User: The target is a bacterial DUF2797 domain-containing protein.

Target sequence: MIQGTLNKMKVEQGEKIQYSLYLNDQLINMNERIGSSFTMELTGAIFCLKCNSRTKTSFNQGFCYKCFLSAPECSQCIIKPELCEAHLGKGRDPQWEQDHHNQPHYVYLAASDAVKVGVTRDTQVPTRWIDQGASSAIIFAETPNRYEAGKIEVALKSFFTDKTNWRNMLKNQVDDSIDLISEKWNLETQLPREITDFITDDEEVHTFNYPVLSYPGQVNSISLEKVIRFTKVLVGIKGQYLIFEDGSVINLRKYGGYQVIIG

Starting nanobody sequence: QLQLQESGPGLVKPSETLSLTCTVSGGEVDSWEPYWGWIRQPPGKGLEWIGHIDYDGETAYNPSLENRVTISVDTSKNQFSLKLSSVTAADTAVYYCAGFEYDDFWVSHRGQGTLVTVSS

Co-folded model of the target and the binder:
């Protein structure tokens, strides 16, 4: 029985994605637990991942409300991408904005049952794609700041209907007809020059092999706050979800800051 | 392309419930990204986060509002809604429905906004 405060799992790329669960300063190898009985129980305590203060609610996957409101990294939830003005020296913490938003960003395409467009700092891949449970991904554009990346993302969203569904991802419903290289270059022909100047020549398609023994036909989310404690056979891990033999799943990202006991 | 449109009454009497609906088009309201929520801007003030709801129906609310606020999803109509009870003049604001990116904490999509005035 091991007790600690949850954070999202550490991911490392390999032949299969390697997952480790954070419990405070401990890392628990989760791949070794696949095929075995797994127990998780809430203690009832929640702690802010930034300031370690006890909190009643975990905001933004691990923060107390004070840190959620005051931390520069949390203000982004309220601001439109086109209003990100770090390149103009603005923001709640201008130096933090310079260090994080006024630096290179990627616009990417990620595939599962559909194609999804997103924006991230160049240092956040491939973790971002793995956390989303993507089957494959490609870099579309590189921009000097978040503002330009956000404008490209908005333009690209006009070409996609977001039909990605976490249930489909966890059932491993992948559209094998998706050709990300073809998607990238087809979009280039339909976009204005102010956007196409940022498109990279990169054609590398990243693929991801998740450690799942069997994918469920039906998926039911576990609400840890309602059940408090569960014991189930772990059969796989995809994205930030644990997948159990009975088709139940839990998204560990949602429970950042929660103190738990695992067995 | 995903679009958000607020609807609801622009005038609400004090002590009553403010009720707004956001219609989502070009995407599915029960998708895992973006997550859905509400922000507001009182006259002459900055943006204030009200709360959001995830695909499991689990909510997080601004603590100053949590006893008065309910956010819910109607998948059959592809909509989500805000109810804010026991309103006062302090609740007068432009209200925006919004989509939030799970990992980046961006407001990825925002409606045009609707002014709600609390007045007798």
């Amino acid at each position: 029985m091991i007790q600690g405060t949850l954070n999202k799992m550490k991911v490392e790329q390999g032949e299969k994605i390697q997952y480790s669960l954070y419990l405070n300063d401990q890392l628990i190898n989760m791949n070794e637990r696949i095929g075995s009985s797994f127990t998780m129980e809430l203690t009832g305590a929640i702690f802010c991942l930034k300031c370690n203060s006890r909190t009643k609610t975990s905001f933004n996957q691990g923060f107390c409300y004070k840190c959620f409101l005051s931390a520069p990294e949390c203000s982004q939830c309220i601001i439109k991408p086109e209003l990100c003005e770090a390149h103009l020296g603005k923001g709640r913490d201008p130096q933090w904005e310079q260090d994080h938003h006024n630096q290179p960003h990627y616009v990417y395409l990620a595939a599962s049952d559909a194609v999804k467009v997103g924006v991230t700092r160049d240092t956040q891949v491939p973790t971002r794609w793995i956390d989303q449970g993507a089957s494959s991904a490609i870099i579309f554009a590189e921009t000097p700041n978040r503002y330009e990346a956000g404008k490209i993302e908005v333009a690209l969203k006009s070409f996609f209907t977001d039909k990605t569904n976490w249930r489909n991802m966890l059932k491993n419903q992948v559209d094998d007809s998706i050709d990300l290289i073809s998607e990238k270059w087809n979009l280039e022909t339909q976009l204005p020059r102010e956007i196409t100047d940022f498109i990279t020549d990169d054609e590398e398609v990243h693929t991801f092999n998740y450690p799942v023994l069997s994918y469920p036909g039906q998926v039911n989310s576990i609400s840890l706050e309602k059940v408090i404690r569960f014991t189930k056979v772990l059969v796989g891990i995809k994205g930030q979800y644990l997948i159990f033999e009975d088709g139940s799943v839990i998204n560990l990202r949602k429970y950042g800051g929660y103190q738990v006991i695992i067995g | 392309q995903l679009q958000l449109q607020e609807s609801g009454p622009g005038l609400v009497k004090p002590s009553e419930t403010l009720s707004l609906t956001c219609t989502v088009s070009g995407g599915e309201v029960d998708s895992w990204e973006p997550y859905w929520g509400w922000i507001r801007q009182p006259p002459g003030k900055g943006l204030e986060w009200i709360g959001h709801i995830d695909y499991d129906g689990e909510t997080a609310y601004n603590p100053s509002l949590e006893n008065r606020v309910t956010i819910s999803v109607d998948t059959s109509k592809n909509q989500f809604s805000l109810k804010l009870s026991s309103v006062t003049a302090a609740d007068t604001a432009v209200y925006y429905c919004a989509g939030f990116e799970y990992d980046d904490f961006w407001v990825s999509h925002r409606g045009q906004g609707t002014l709600v005035t609390v007045s007798s």

All structures and outcomes discussed here are computed predictions, plausible but not verified by experiment.

What does Y102->L do in the binder's CDR3?

Model: Predicted binding is essentially unchanged. Tyrosine rests against the target's Q61 and R253, while leucine keeps only Q61, and binder L47 picks up target I79. The aromatic ring seems dispensable here, but the starting design remains the best so far.

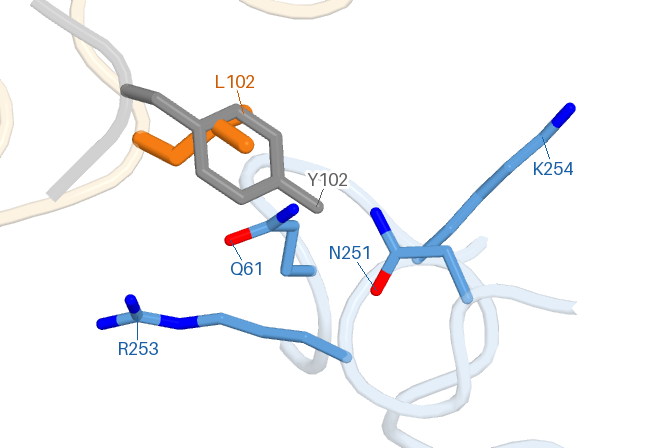
Y102->L beside target Q61 and R253, with the old side chain gray, the new one orange and target residues blue. Each close-up shows one of several predicted models, with close polar atoms joined by dashes; the text follows the consensus of the predictions, so the two can differ.

User: What about W106->G, also in CDR3?

Model: This variant is a poorer predicted binder. Tryptophan lies against target K80 and R146, whereas glycine only grazes I78 and I79. The binder shifts, and its Y55 loses a hydrogen bond to target N251. Glycine may make the loop too flexible.

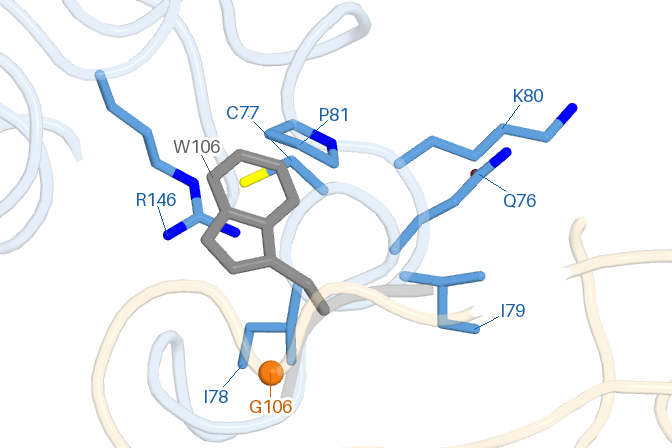
W106->G near target I78, I79, K80 and R146.

User: And D104->G with F105->D in the same loop?

Model: The pair is predicted to destabilize the complex. Binder position 104 makes little contact before or after. F105 gives up packing with target N60, Q76 and C77, and the new aspartate pairs with target R146. The binder moves, and backbone hydrogen bonds from its residues 105 and 107 to target C77 vanish. Neither replacement can be blamed separately.

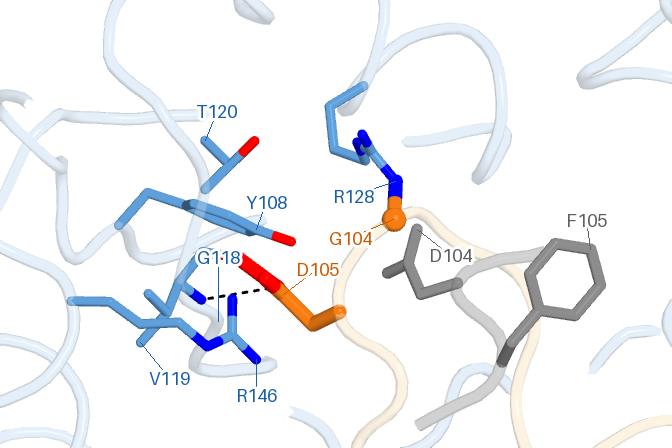
D104->G and F105->D near target V119, R128 and R146, with the old binder laid onto the new pose.

User: How does W106->D fare?

Model: It comes out ahead in the prediction and becomes the best design so far. Aspartate gives up the tryptophan's contacts with target K80 and R146 and merely brushes I78. The benefit may come from the accompanying repositioning, which brings binder Y55 against target S221, and binder D56 against target S223 and K226.

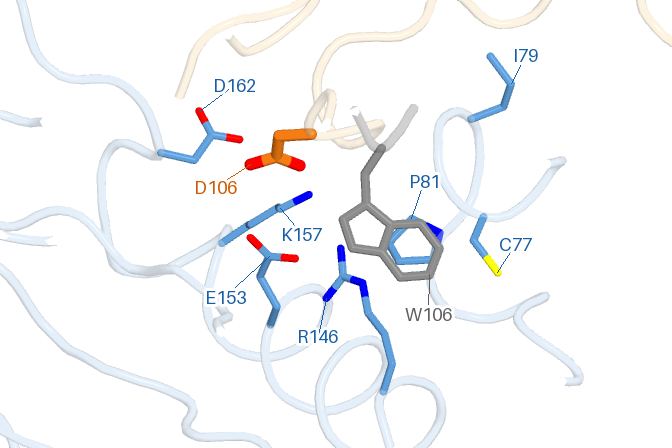
W106->D near target C77, I79 and R146.

User: With D106 in place, what does Y102->W do?

Model: The modelled interaction gets weaker. Tryptophan still touches target Q61 and R253 and adds K254, but the backbone hydrogen bond to Q61 disappears, as do the contacts that binder Y55 and D56 have just gained. The larger ring may be hard to fit without disturbing CDR2.

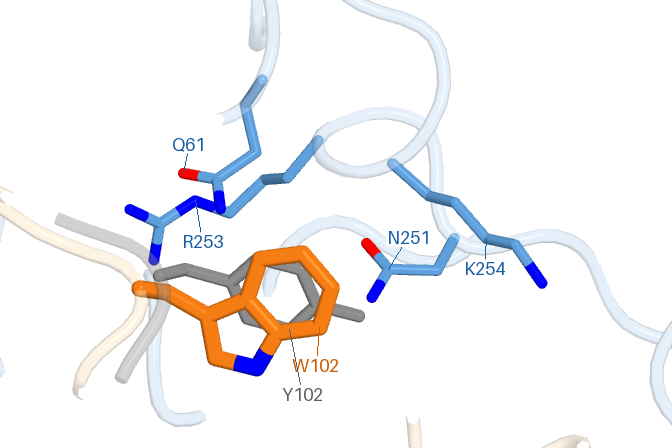
Y102->W among target Q61, R253 and K254.

User: What happens with S31->Q in CDR1?

Model: Predicted binding is weaker. Serine's backbone hydrogen-bonds to the backbone of target W166, a residue that glutamine hardly reaches. Binder A60 also parts from target F59. A small side chain probably helps the backbones approach each other.

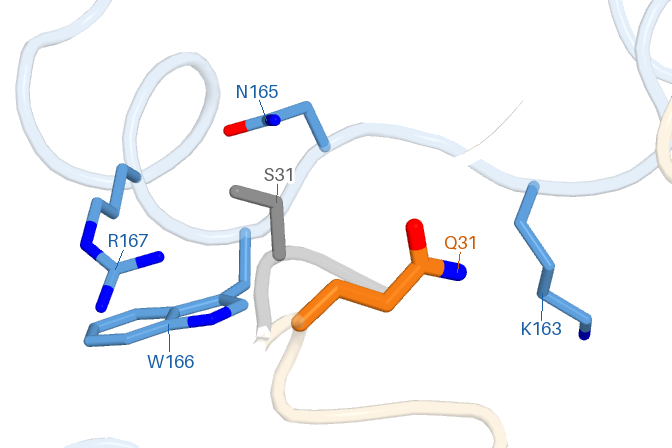
S31->Q beside target N165, W166 and R167.

User: What about F100->S together with Y102->S in CDR3?

Model: This variant falls far behind in the prediction. It cannot be placed reliably on the target, so its contacts are unknown. Beforehand, Y102 engages target Q61 and R253, while F100 has no consistent partner there. Removing both rings might undermine the loop's shape, though their effects cannot be separated.

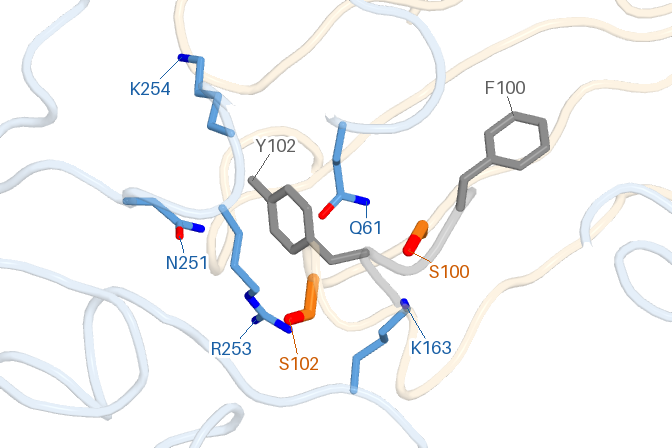
F100->S and Y102->S laid onto the earlier design's pose, near target Q61, K163 and R253.

User: And E101->D, between those positions?

Model: It is predicted to stabilize the complex, and joins D106 in the best design so far. Either acid forms a salt bridge with target K163, but aspartate is one methylene shorter. That may seat the binder more favorably: its H109 leaves target D162, while its Y55 regains the hydrogen bond to target N251 and its E58 gains contacts with target S223 and the E225 backbone.

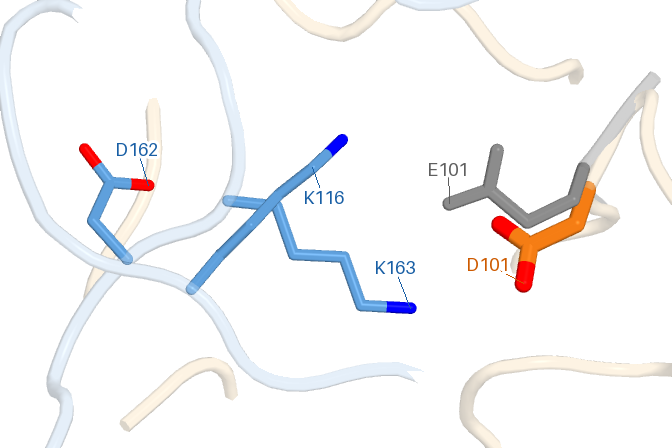
E101->D near target K116, D162 and K163.

User: What does D104->N do in CDR3?

Model: The result is a poorer predicted binder. The neutral amide turns a salt bridge with target R128 into a hydrogen bond, and neighboring binder D103 loses its own salt bridge to that arginine. Negative charge appears useful for holding the loop against R128.

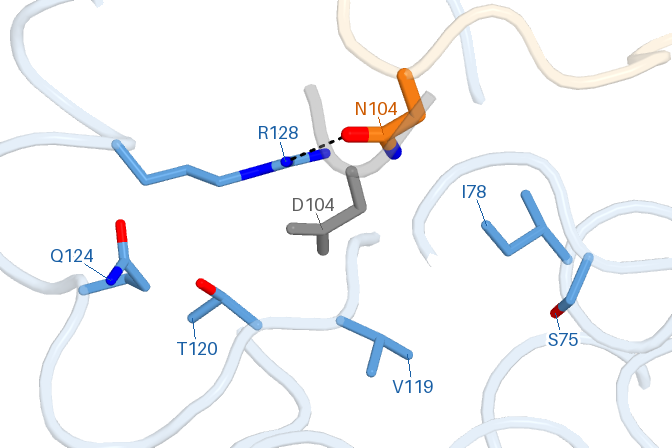
D104->N near target S75 and R128.

User: How about Y55->G in CDR2?

Model: The modelled interaction weakens. Tyrosine lies against target W166 and S221 and hydrogen-bonds to Y241 and N251, while glycine makes no lasting contact. Binder S31 and E58 lose contacts too, suggesting that this ring with its polar tip steadies the surrounding interface.

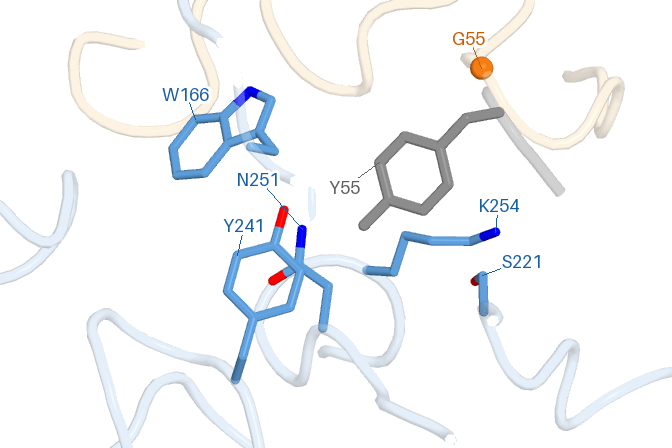
Y55->G among target W166, S221, Y241 and N251.

User: What happens when Y102->K accompanies D103->T in CDR3?

Model: Predicted binding is much weaker. Lysine retains the backbone hydrogen bond to target Q61 but loses the tyrosine's packing and its bond to target N251. Threonine offers only a backbone hydrogen bond to target R253 in place of salt bridges to R128 and R253. Together they make the loop more positive, which probably suits this basic patch poorly.

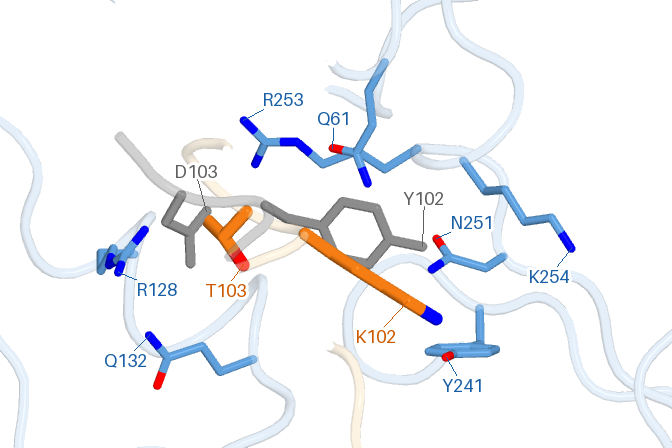
Y102->K and D103->T near target Q61, R128, R253 and K254.

User: And P34->A in CDR1?

Model: This is a better predicted binder, so A34 is carried forward with D101 and D106. Neither proline nor alanine contacts the target consistently, but binder E33 now engages target Y241, and binder Y35 hydrogen-bonds to target Q61, although some CDR2 contacts are lost. Releasing proline's backbone constraint plausibly lets its neighbors reach the target.

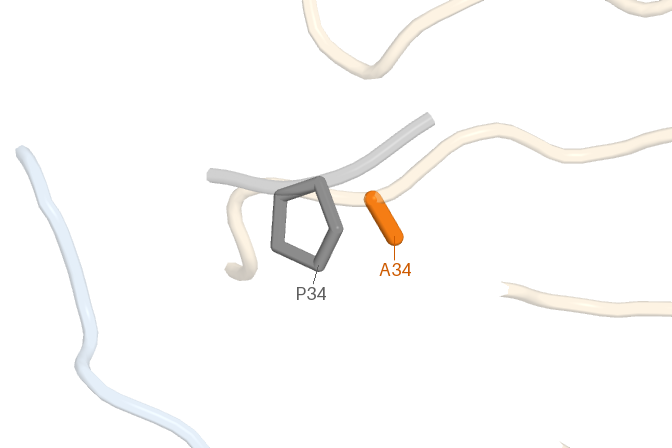
P34->A, with no target residue close enough to be drawn.

User: What about Y35->W in CDR1 with D106->P in CDR3?

Model: Together they are predicted to destabilize the complex severely. Position 35 trades its hydrogen bond to target Q61 for packing against N60. Proline touches target R146, but the backbone hydrogen bond that D106 makes there is gone. Lost hydrogen bonds, added bulk or a constrained loop could each contribute.

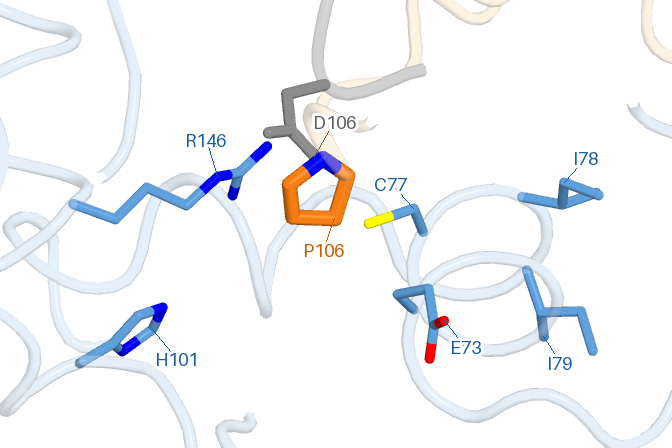
D106->P near target C77, I78 and R146.

User: How does E58->Y fare in CDR2?

Model: It comes out about level in the prediction, so E58 stays. Glutamate hydrogen-bonds to target S223 and touches K254, whereas tyrosine leans on E225. A new salt bridge between binder E33 and target R253 may help balance the exchange.

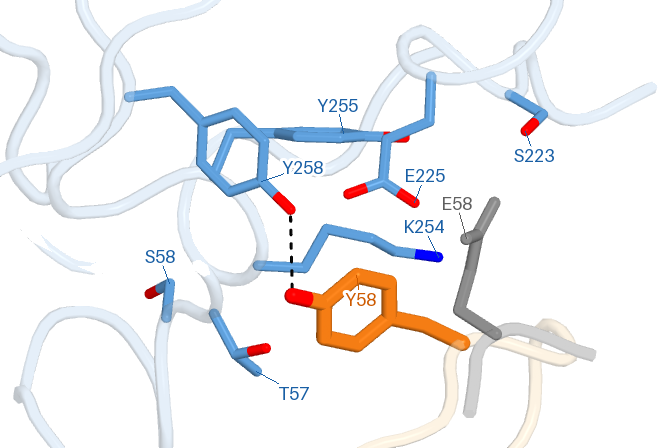
E58->Y near target S223, E225 and K254.

User: And D103->Q in CDR3?

Model: Predicted binding hardly changes, and D103 is kept. Glutamine loses the salt bridge to target R253 but packs and forms hydrogen bonds with R128, Q132 and R253. This neutral polar network apparently compensates, even though binder D101 also loses its salt bridge to target K163.

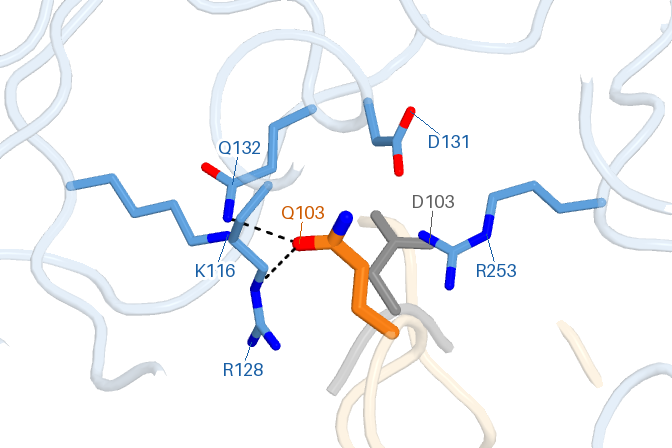
D103->Q among target R128, Q132 and R253.

User: What does F105->T do in that loop?

Model: The modelled interaction is about as strong as before, and F105 stays. Phenylalanine rests on target N60, while threonine only skims it and nearby residues. The ring seems to add little in this pose, or gains elsewhere, such as binder Y35 meeting target N60, offset its loss.

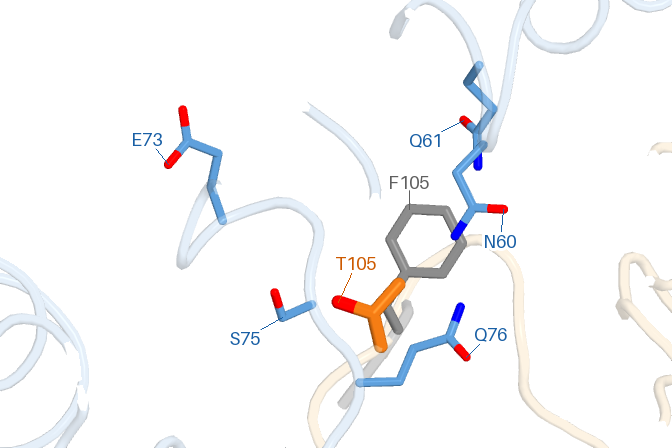
F105->T near target N60, E73 and S75.

User: What about Y102->F with D106->W, both in CDR3?

Model: Predicted binding is stronger, making this the best design so far. Phenylalanine keeps the backbone hydrogen bond to target Q61 and the contact with K254, but no longer packs against Q61. Tryptophan loses the backbone bond to target R146 and scarcely reaches I78. These local changes do not explain the gain. It may come from binder Y55 and D56 recovering contacts with target S221, S223 and K226, and neither replacement can be credited alone.

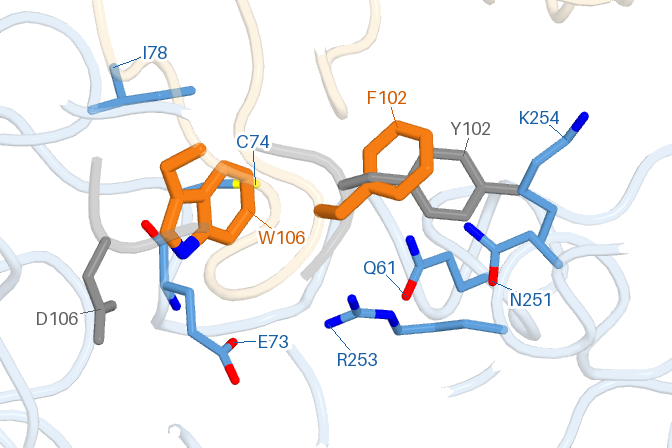
Y102->F and D106->W near target Q61, I78 and K254, with the old binder laid onto the new pose.

User: Which design is best overall?

Model: That same variant, a far better predicted binder than the start. It carries P34->A, E101->D and Y102->F, with position 106 back at its original tryptophan.

Final sequence: QLQLQESGPGLVKPSETLSLTCTVSGGEVDSWEAYWGWIRQPPGKGLEWIGHIDYDGETAYNPSLENRVTISVDTSKNQFSLKLSSVTAADTAVYYCAGFDFDDFWVSHRGQGTLVTVSS

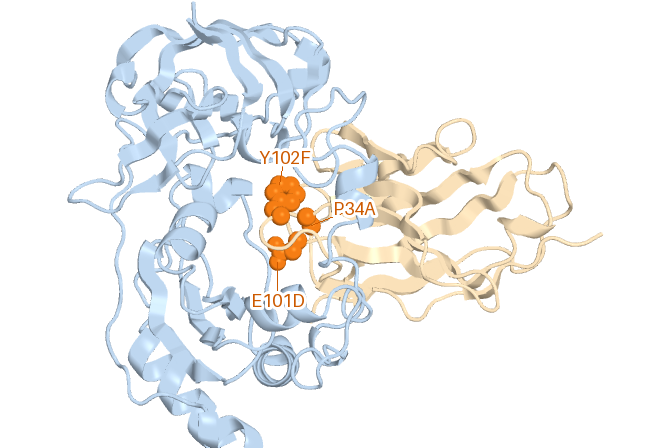
The whole final complex, with the target pale blue, the binder pale orange and side chains that differ from the start as orange spheres.

User: What does this target want from a binder?

Model: The predictions favor acidic side chains facing its lysines and arginines. In the binder's CDR3, that means a short acid at 101 for target K163, an acid at 104 for target R128, and aspartate or glutamine at 103 for target R253. In CDR2, binder D54, D56 and E58 surround target K254, though position 58 also accepts tyrosine.

They also favor tyrosine at binder 55, against target W166, Y241 and N251, a small residue at binder 31 for backbone pairing with W166, and alanine over proline at 34. Binder 102 suits a moderately large, mostly hydrophobic side chain, while 105 tolerates threonine. Framework W49 and P63 cover target F59 and Y65, although no variant tests them.

The replacements to avoid, according to the predictions, are glycine at binder 55 or 106, glutamine at 31, tryptophan at 102 and asparagine at 104. The largest predicted losses come from pairs: stripping the rings from 100 and 102, making 102 and 103 more positive, or combining tryptophan at 35 with proline at 106.